Binding the strand edge and helix of a DUF4124 protein

An exposed strand edge offers backbone hydrogen bonds that require precise alignment, while a helix face offers small nonpolar patches set among charged side chains. The site on this target, a DUF4124 domain-containing protein from Pseudomonadota, presents both, with a proline-rich loop between them, and a 68-residue minibinder has to fit these surfaces with a single fold. Every structure and binding outcome described here is computed rather than measured.

Target sequence: MALLLASPPVHAEIHKCRQGERVVYQEFPCPTGSQSLAPPKAQPAPSAYEVEQARARAKNDIAAAEVLRKHVERTTKTQEKQRTAARKQETDCMHLLGKIEKTEAKASLGKNQKSTLKSDQRKYRKECGPI

Starting binder: DKINYLIRPSKNVSEKEFDKLSKRAIQNLSQFPLEVFKKEIVEFTLKSGAIVHATYKDGYIEMLIKKQ

Predicted complex (target, then binder):
Amino acid sequence: MALLLASPPVHAEIHKCRQGERVVYQEFPCPTGSQSLAPPKAQPAPSAYEVEQARARAKNDIAAAEVLRKHVERTTKTQEKQRTAARKQETDCMHLLGKIEKTEAKASLGKNQKSTLKSDQRKYRKECGPI
Amino acid sequence: DKINYLIRPSKNVSEKEFDKLSKRAIQNLSQFPLEVFKKEIVEFTLKSGAIVHATYKDGYIEMLIKKQ
């Protein structure tokens, strides 16, 4: 008979190590200064199909989380844009009101000033009034 | 019944690394009786040095894979 050596196992060996009150598991022997404990009795290895199913599930979960992250990011950007637009509208409304008040305070108005005032007052009522 | 896994990488684990590490994590941690995950958070260090934190939650063995 030519060769009697079995291939090395595909699975890593489980080592249970105690470091003080802490118990950790690892694929390599326990380090010096920690106590090697008996690990739980190993159960049969999963089939390649079961491993692949679990990996595919994990990848799908990551993809779903990424979709959610991008959705949250887009929603945040939209809310930021809406907040910026609202702040701009508030500033524009304050400016328009100031312009109206300045014009109304004048002792007399020309034809163009009266027309502009009416237009500005209509715009203010329409765009800056209560919702 | 079948044991389902919910596996997540930490932020410093690339997609390529995660594919390899998740396979190794399942291969190792599927050898544990389910009761172990119900009683504690299992910390398992892979040969690569990556650390897996595993626990039972709502019918799943939930794993977080992180690099040291």
């Amino acid at each position: 008979m030519a060769l009697l050596l079995a291939s090395p196992p595909v699975h890593a060996e489980i080592h249970k190590c105690r470091q003080g009150e802490r118990v950790v598991y690892q694929e390599f022997p326990c380090p010096t200064g920690s106590q090697s404990l008996a690990p739980p009795k190993a159960q049969p290895a999963p089939s390649a199909y079961e491993v692949e199913q679990a990996r595919a599930r994990a990848k799908n979960d990551i993809a779903a989380a990424e979709v959610l992250r991008k959705h949250v990011e887009r929603t945040t950007k939209t809310q930021e844009k809406q907040r910026t637009a609202a702040r701009k509208q508030e500033t524009d409304c304050m400016h328009l009101l100031g312009k109206i008040e300045k014009t109304e305070a004048k002792a007399s108005l020309g034809k163009n000033q009266k027309s502009t005032l009416k237009s500005d007052q209509r715009k203010y009522r329409k765009e800056c009034g209560p919702i | 019944d079948k044991i389902n896994y919910l596996i997540r990488p930490s932020k410093n684990v690339s997609e390529k690394e995660f594919d390899k590490l998740s396979k190794r994590a399942i291969q190792n941690l599927s050898q544990f009786p389910l009761e172990v995950f119900k009683k504690e958070i299992v910390e398992f260090t892979l040969k690569s040095g990556a650390i897996v934190h595993a626990t039972y939650k709502d019918g799943y063995i939930e794993m977080l894979i992180k690099k040291q």

In the starting model, the binder's second strand, including E43, F44 and T45, pairs with the target backbone at Y25 and E27. Binder Q31, F32, P33 and V36 meet the target loop that runs from P40 to P46. The binder's first strand and first helix lie against the target helix between V51 and I62. Each step modifies the working design, the best found up to that point, beginning with this one.

The first step, L6->F + I7->V + D19->Q + E43->L, brings a decline in predicted affinity. Binder D19 gives up its salt bridges to target R55 and K59, and binder E43 its bridge to target R22, although the backbone pairing survives. The shorter V7 no longer reaches target A58, and F6 shifts from target D61 to I62. Lost charge pairing is a plausible cause, but the four changes cannot be separated, and all are dropped.

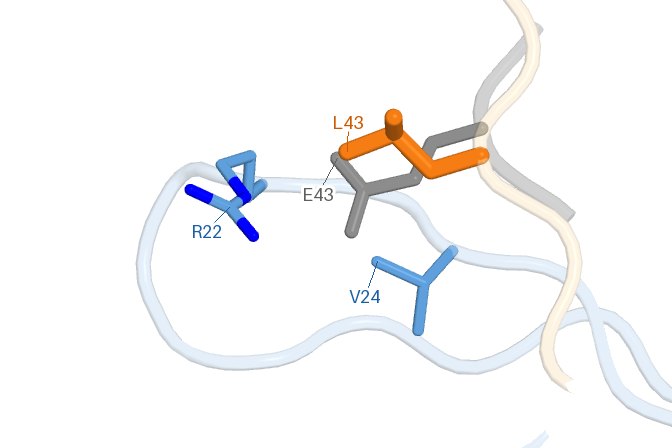
Binder E43->L beside target R22 and V24, with the old side chain gray, the new one orange and target residues blue. Each close-up shows one of several predicted models, with close polar atoms joined by dashes; only those that persist from model to model count as bonds in the text.

V36->N leaves the binder's predicted hold on the target about as it was. Valine rests against target P40, whereas the polar asparagine only grazes P40 and Y25. Small shifts elsewhere, such as binder Q31 reaching target A45, may offset the loss. The working design keeps valine.

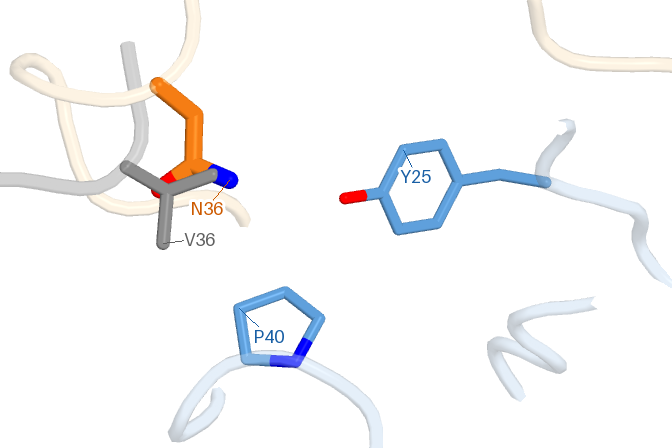
Binder V36->N with target Y25 and P40.

N4->E + K23->R + Q31->S + P33->S is predicted to be strongly unfavorable for binding, and the variant cannot be placed reliably on the target. Beforehand, binder Q31 lies against target I14 and A42, P33 against target P40, and K23 against target V51 and R55, while N4 just brushes target R57. The serines may remove packing and loosen the binder's loop, but no single change can be blamed. None is kept.

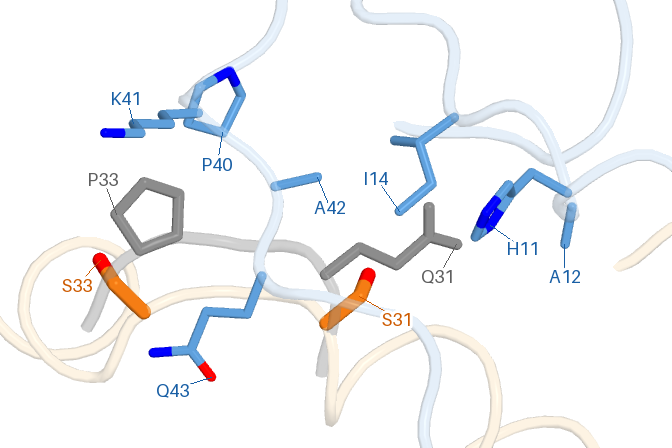
Binder Q31->S + P33->S with target I14, P40, A42, Q43 and their neighbors.

With K47->L, predicted affinity improves over the working design. Both residues touch target E27 and keep a backbone hydrogen bond to it, but leucine also lies against target F28. A branched hydrocarbon plausibly suits that aromatic ring better than a flexible chain with a charged tip. The change is carried forward.

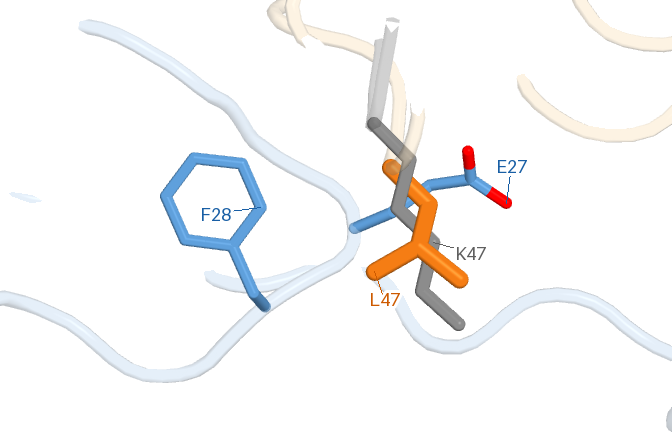
Binder K47->L with target E27 and F28.

T45->M leaves the modelled hold far looser, with no dependable arrangement of the complex. Binder T45 sits in the paired strand, its backbone bonded to target Y25 and E27 and its side chain against target F28. Threonine branches at the beta carbon, which favors an extended backbone. The longer, unbranched methionine may support that geometry less well or fit the space poorly. Threonine stays.

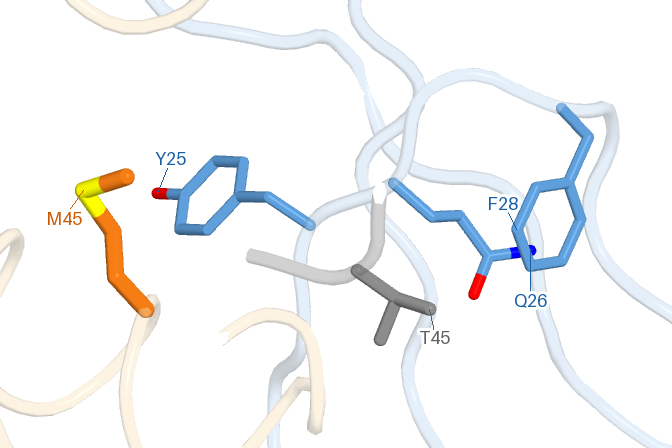
Binder T45->M, laid onto the earlier design's pose, with target Y25, Q26 and F28.

N28->L is computed to be favorable for binding. In the binder's first helix, asparagine touches target A12 and E27 and forms a hydrogen bond to the latter. Leucine gives up that bond and lies along target E13 and E27, while binder R24 gains a salt bridge to E13. Glutamate has methylene groups that a nonpolar neighbor can cover, and leucine's greater preference for helices may also help. L28 joins the working design.

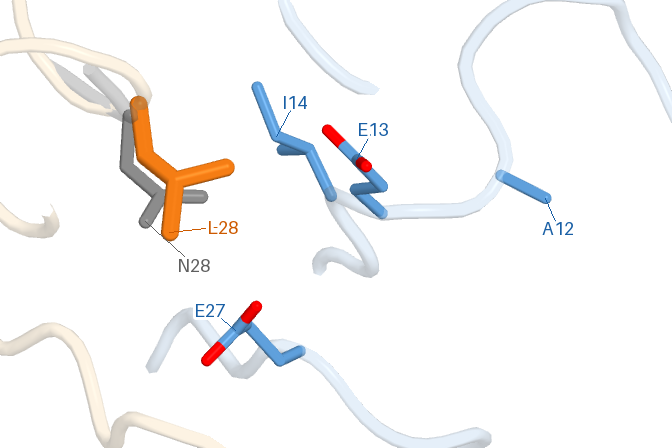
Binder N28->L with target A12, E13, I14 and E27.

For Y60->E, predicted affinity falls below that of the working design. The tyrosine, on the binder's fourth strand, leans on target D61, whereas glutamate finds no lasting partner. Contacts along the target helix also rearrange, with binder P9 and F18 replacing L6 and R8 at target I62. Trading a broad ring for a negative charge near an aspartate probably accounts for the loss, and tyrosine is retained.

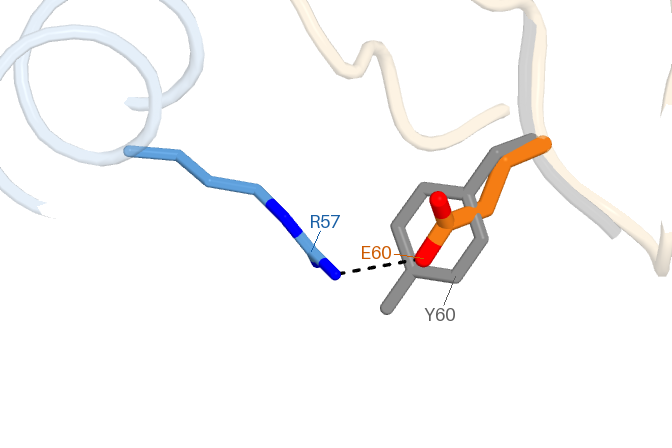
Binder Y60->E, with the old binder laid onto the new pose, and target R57.

I26->K greatly loosens the predicted hold, and no trustworthy placement emerges. From the binder's first helix, I26 fits against target V51, A54 and R55, a patch formed by neighboring turns of the target helix. Lysine would probably have to shed water from its charged tip to enter this largely nonpolar space, and would sit beside a positive arginine. The change is discarded.

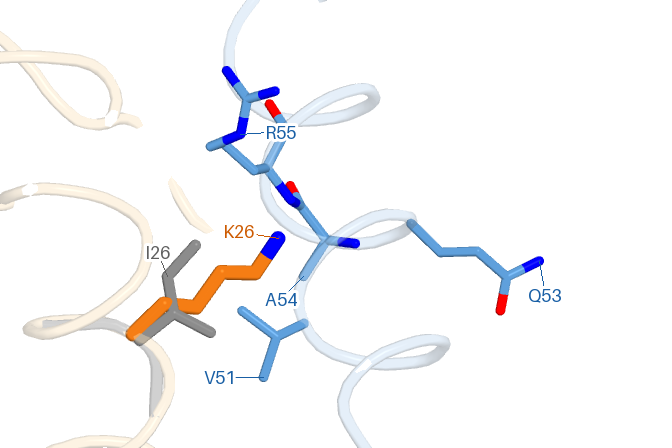
Binder I26->K, laid onto the earlier design's pose, with target V51, Q53, A54 and R55.

Y5->F + K23->S + T45->I + L47->K is expected to be neutral for binding. Binder F5 meets target A54 as tyrosine does. S23 replaces lysine's packing and its salt bridge to target E52 with hydrogen bonds to target E52 and R55. I45 preserves the strand pairing and exchanges target Q26 for V24, while K47 loses target F28. Gains and losses may cancel, or each may be small. The set is not adopted.

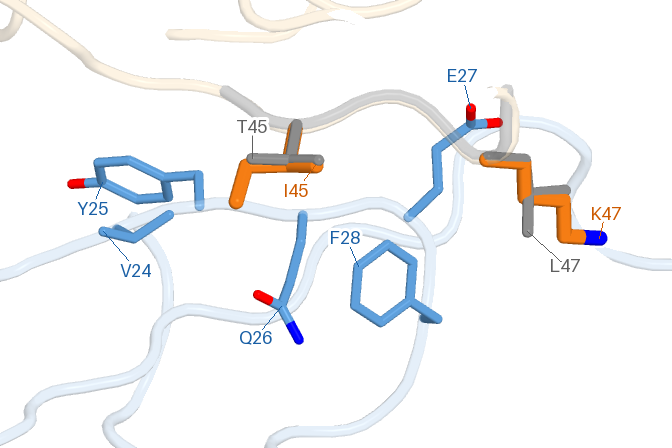
Binder T45->I + L47->K with the target stretch from V24 to F28.

R8->K brings a drop in computed affinity relative to the working design. Arginine, on the binder's first strand, lies across target I62, which lysine hardly reaches. Binder Y60 also loses its contact with target D61. Since the charge is unchanged, arginine's length and flat guanidinium group seem to be what matters, and R8 stays.

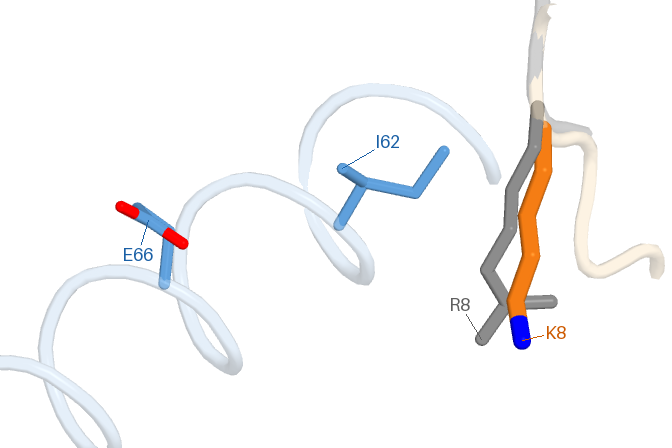
Binder R8->K with target I62 and E66.

I3->R leaves the predicted hold essentially unchanged. Isoleucine in this binder loop has no regular contact with the target, while arginine makes a hydrogen bond to target Q43 and a backbone hydrogen bond to target R57. Exposed hydrogen bonds compete with water, which may explain why these bring no clear gain. The working design keeps I3 at this step.

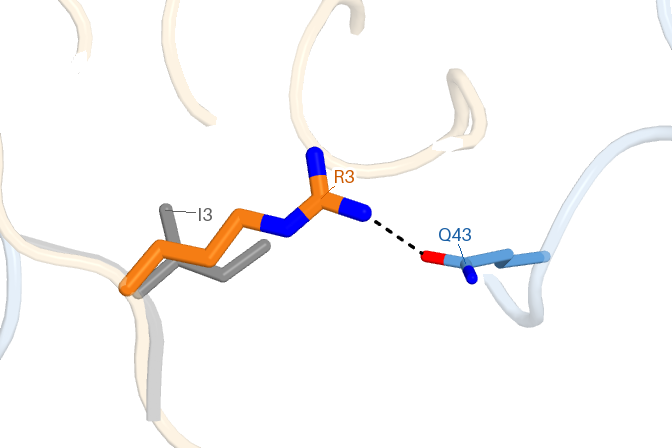
Binder I3->R with target Q43.

L47->K on its own is neutral for predicted binding. Lysine maintains the contacts with target E27 and loses the one with target F28. This reverses an earlier favorable change without an evident penalty, and the contacts do not explain the difference. Leucine's advantage may be modest or depend on the rest of the binder, which now carries L28. L47 remains.

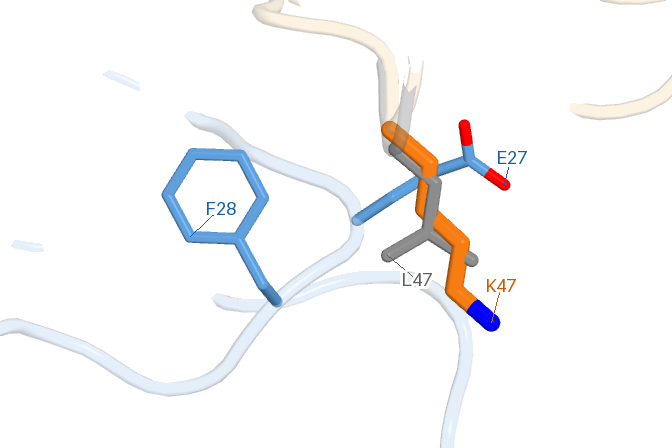
Binder L47->K with target E27 and F28.

With L6->W + I7->V + Q27->L + F44->K, predicted affinity declines steeply and the binder's position becomes uncertain. Binder F44 ordinarily nestles among target I14, Y25, Q26 and E27, so a lysine there removes a broad aromatic surface from the paired strand. That is a likely cause, but binder L6, I7 and Q27 all touch the target helix, and their changes may contribute. All are dropped.

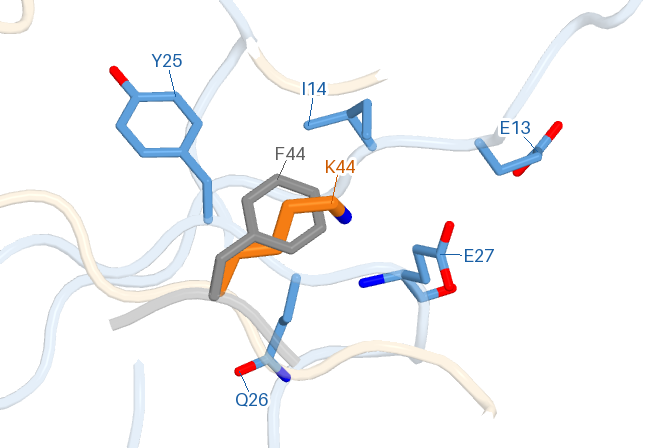
Binder F44->K with target E13, I14, Y25, Q26 and E27.

I3->R + S22->A + Q27->F + T45->I leaves the modelled hold tighter. Where binder Q27 touches only target V51, phenylalanine also covers target A45 and P46, spanning loop and helix. I45 keeps the backbone pairing and sits between target V24 and F28. A22 meets target R55 as serine does, and R3 adds a backbone hydrogen bond to target R57. Elsewhere, binder D19 regains its salt bridge to target K59, while binder R24 and L28 lose target E13. The added nonpolar contact is an attractive explanation, since I3->R alone is neutral, but no variant isolates it. All four changes are carried forward.

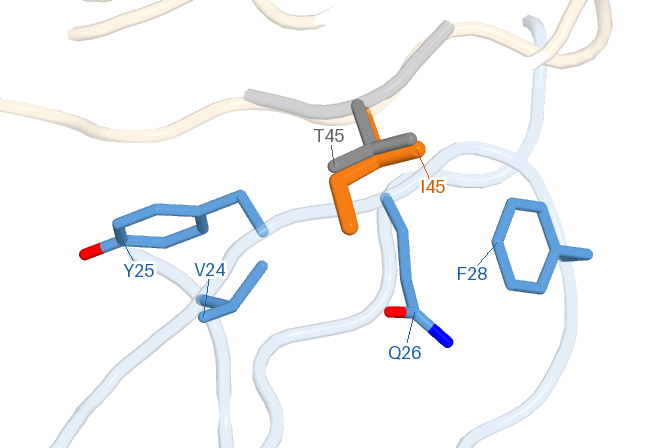
Binder T45->I with target V24, Y25, Q26 and F28.

R3->H + K23->Y + F32->R + I45->F is highly unfavorable for predicted binding, yielding no credible complex. The changes put a charge where binder F32 covers target I14 and Y25, and remove the salt bridge from binder K23 to target E52. They also replace the beta-branched I45 with a bulky ring and alter the binder loop beside target R57. Several of these could be damaging, and the working design stands.

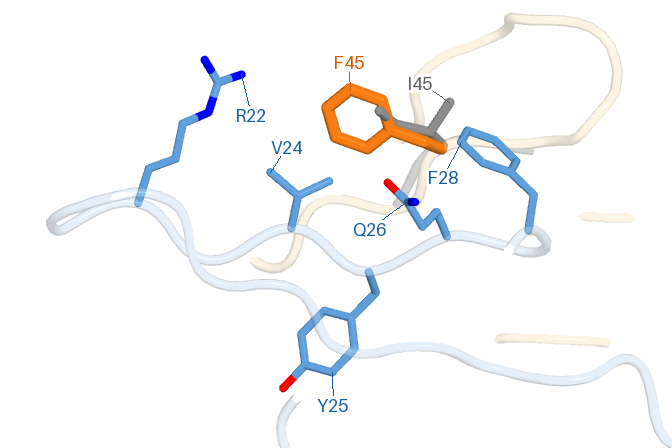
Binder I45->F, laid onto the earlier design's pose, with target R22, V24, Y25, Q26 and F28.

For L28->F, computed affinity shows no real departure from the working design. Leucine at this point touches only target E27, and the larger ring reaches target A12 and I14 as well. The position evidently has room for either, though the contacts do not show why the wider coverage earns nothing. Leucine is kept.

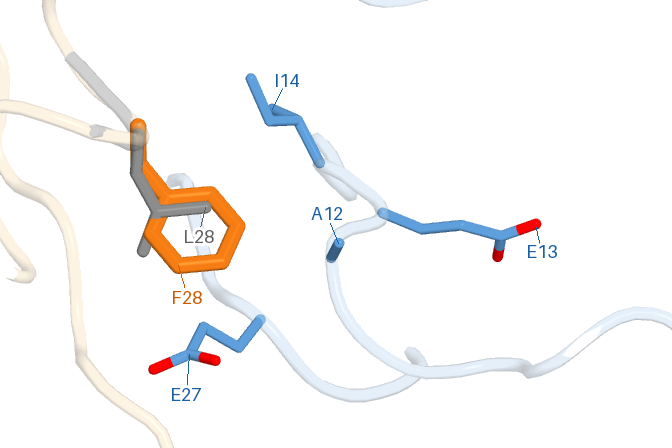
Binder L28->F with target A12, E13, I14 and E27.

D19->N leaves the expected hold much as it was. The salt bridges to target R55 and K59 give way to a hydrogen bond with R55, and binder E15 takes over the pairing with K59. A neighboring acid thus appears able to compensate, which cautions against blaming the first step's decline on the loss of this charge alone. D19 stays.

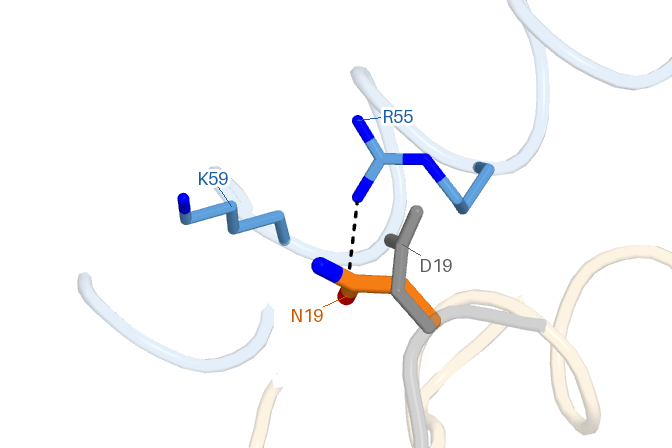
Binder D19->N with target R55 and K59.

The best design overall carries I3->R + S22->A + Q27->F + N28->L + T45->I + K47->L. It is predicted to bind far better than the starting binder, and its interface is modelled with confidence.

Final binder: DKRNYLIRPSKNVSEKEFDKLAKRAIFLLSQFPLEVFKKEIVEFILLSGAIVHATYKDGYIEMLIKKQ

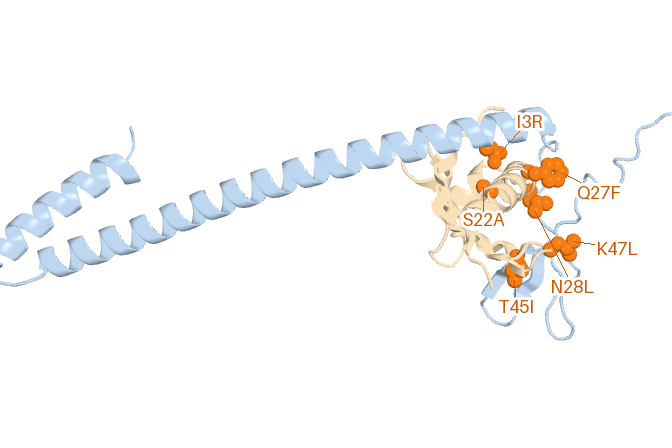
The whole final complex, with the target pale blue, the binder pale orange and the side chains that differ from the start as orange spheres.

At the target's strand edge, the predictions favor a binder strand whose backbone pairs with Y25 and E27. That strand carries an aromatic residue at position 44, against target I14 and Y25, and a beta-branched threonine or isoleucine at 45. Nearby, binder position 28 suits leucine or phenylalanine, while leucine at 47 offers a less consistent benefit. Binder Q31, F32 and P33 are worth preserving, although the evidence for them, as for F44, comes only from grouped changes.

Along the target helix, the predictions favor a nonpolar side chain at binder position 26, arginine at 8 against target I62, and tyrosine at 60 against target D61. Phenylalanine at binder position 27, reaching from that helix to the loop, belongs to a favorable combination. An acid near target R55 and K59 is compatible with the site, but binder positions 3, 19 and 36 each tolerate the single change tried. The models argue most clearly against lysine at 26 and methionine at 45, and less severely against glutamate at 60 and lysine at 8. With less certainty, they also discourage a bulky ring at 45 and positive charges in place of binder F32 and F44.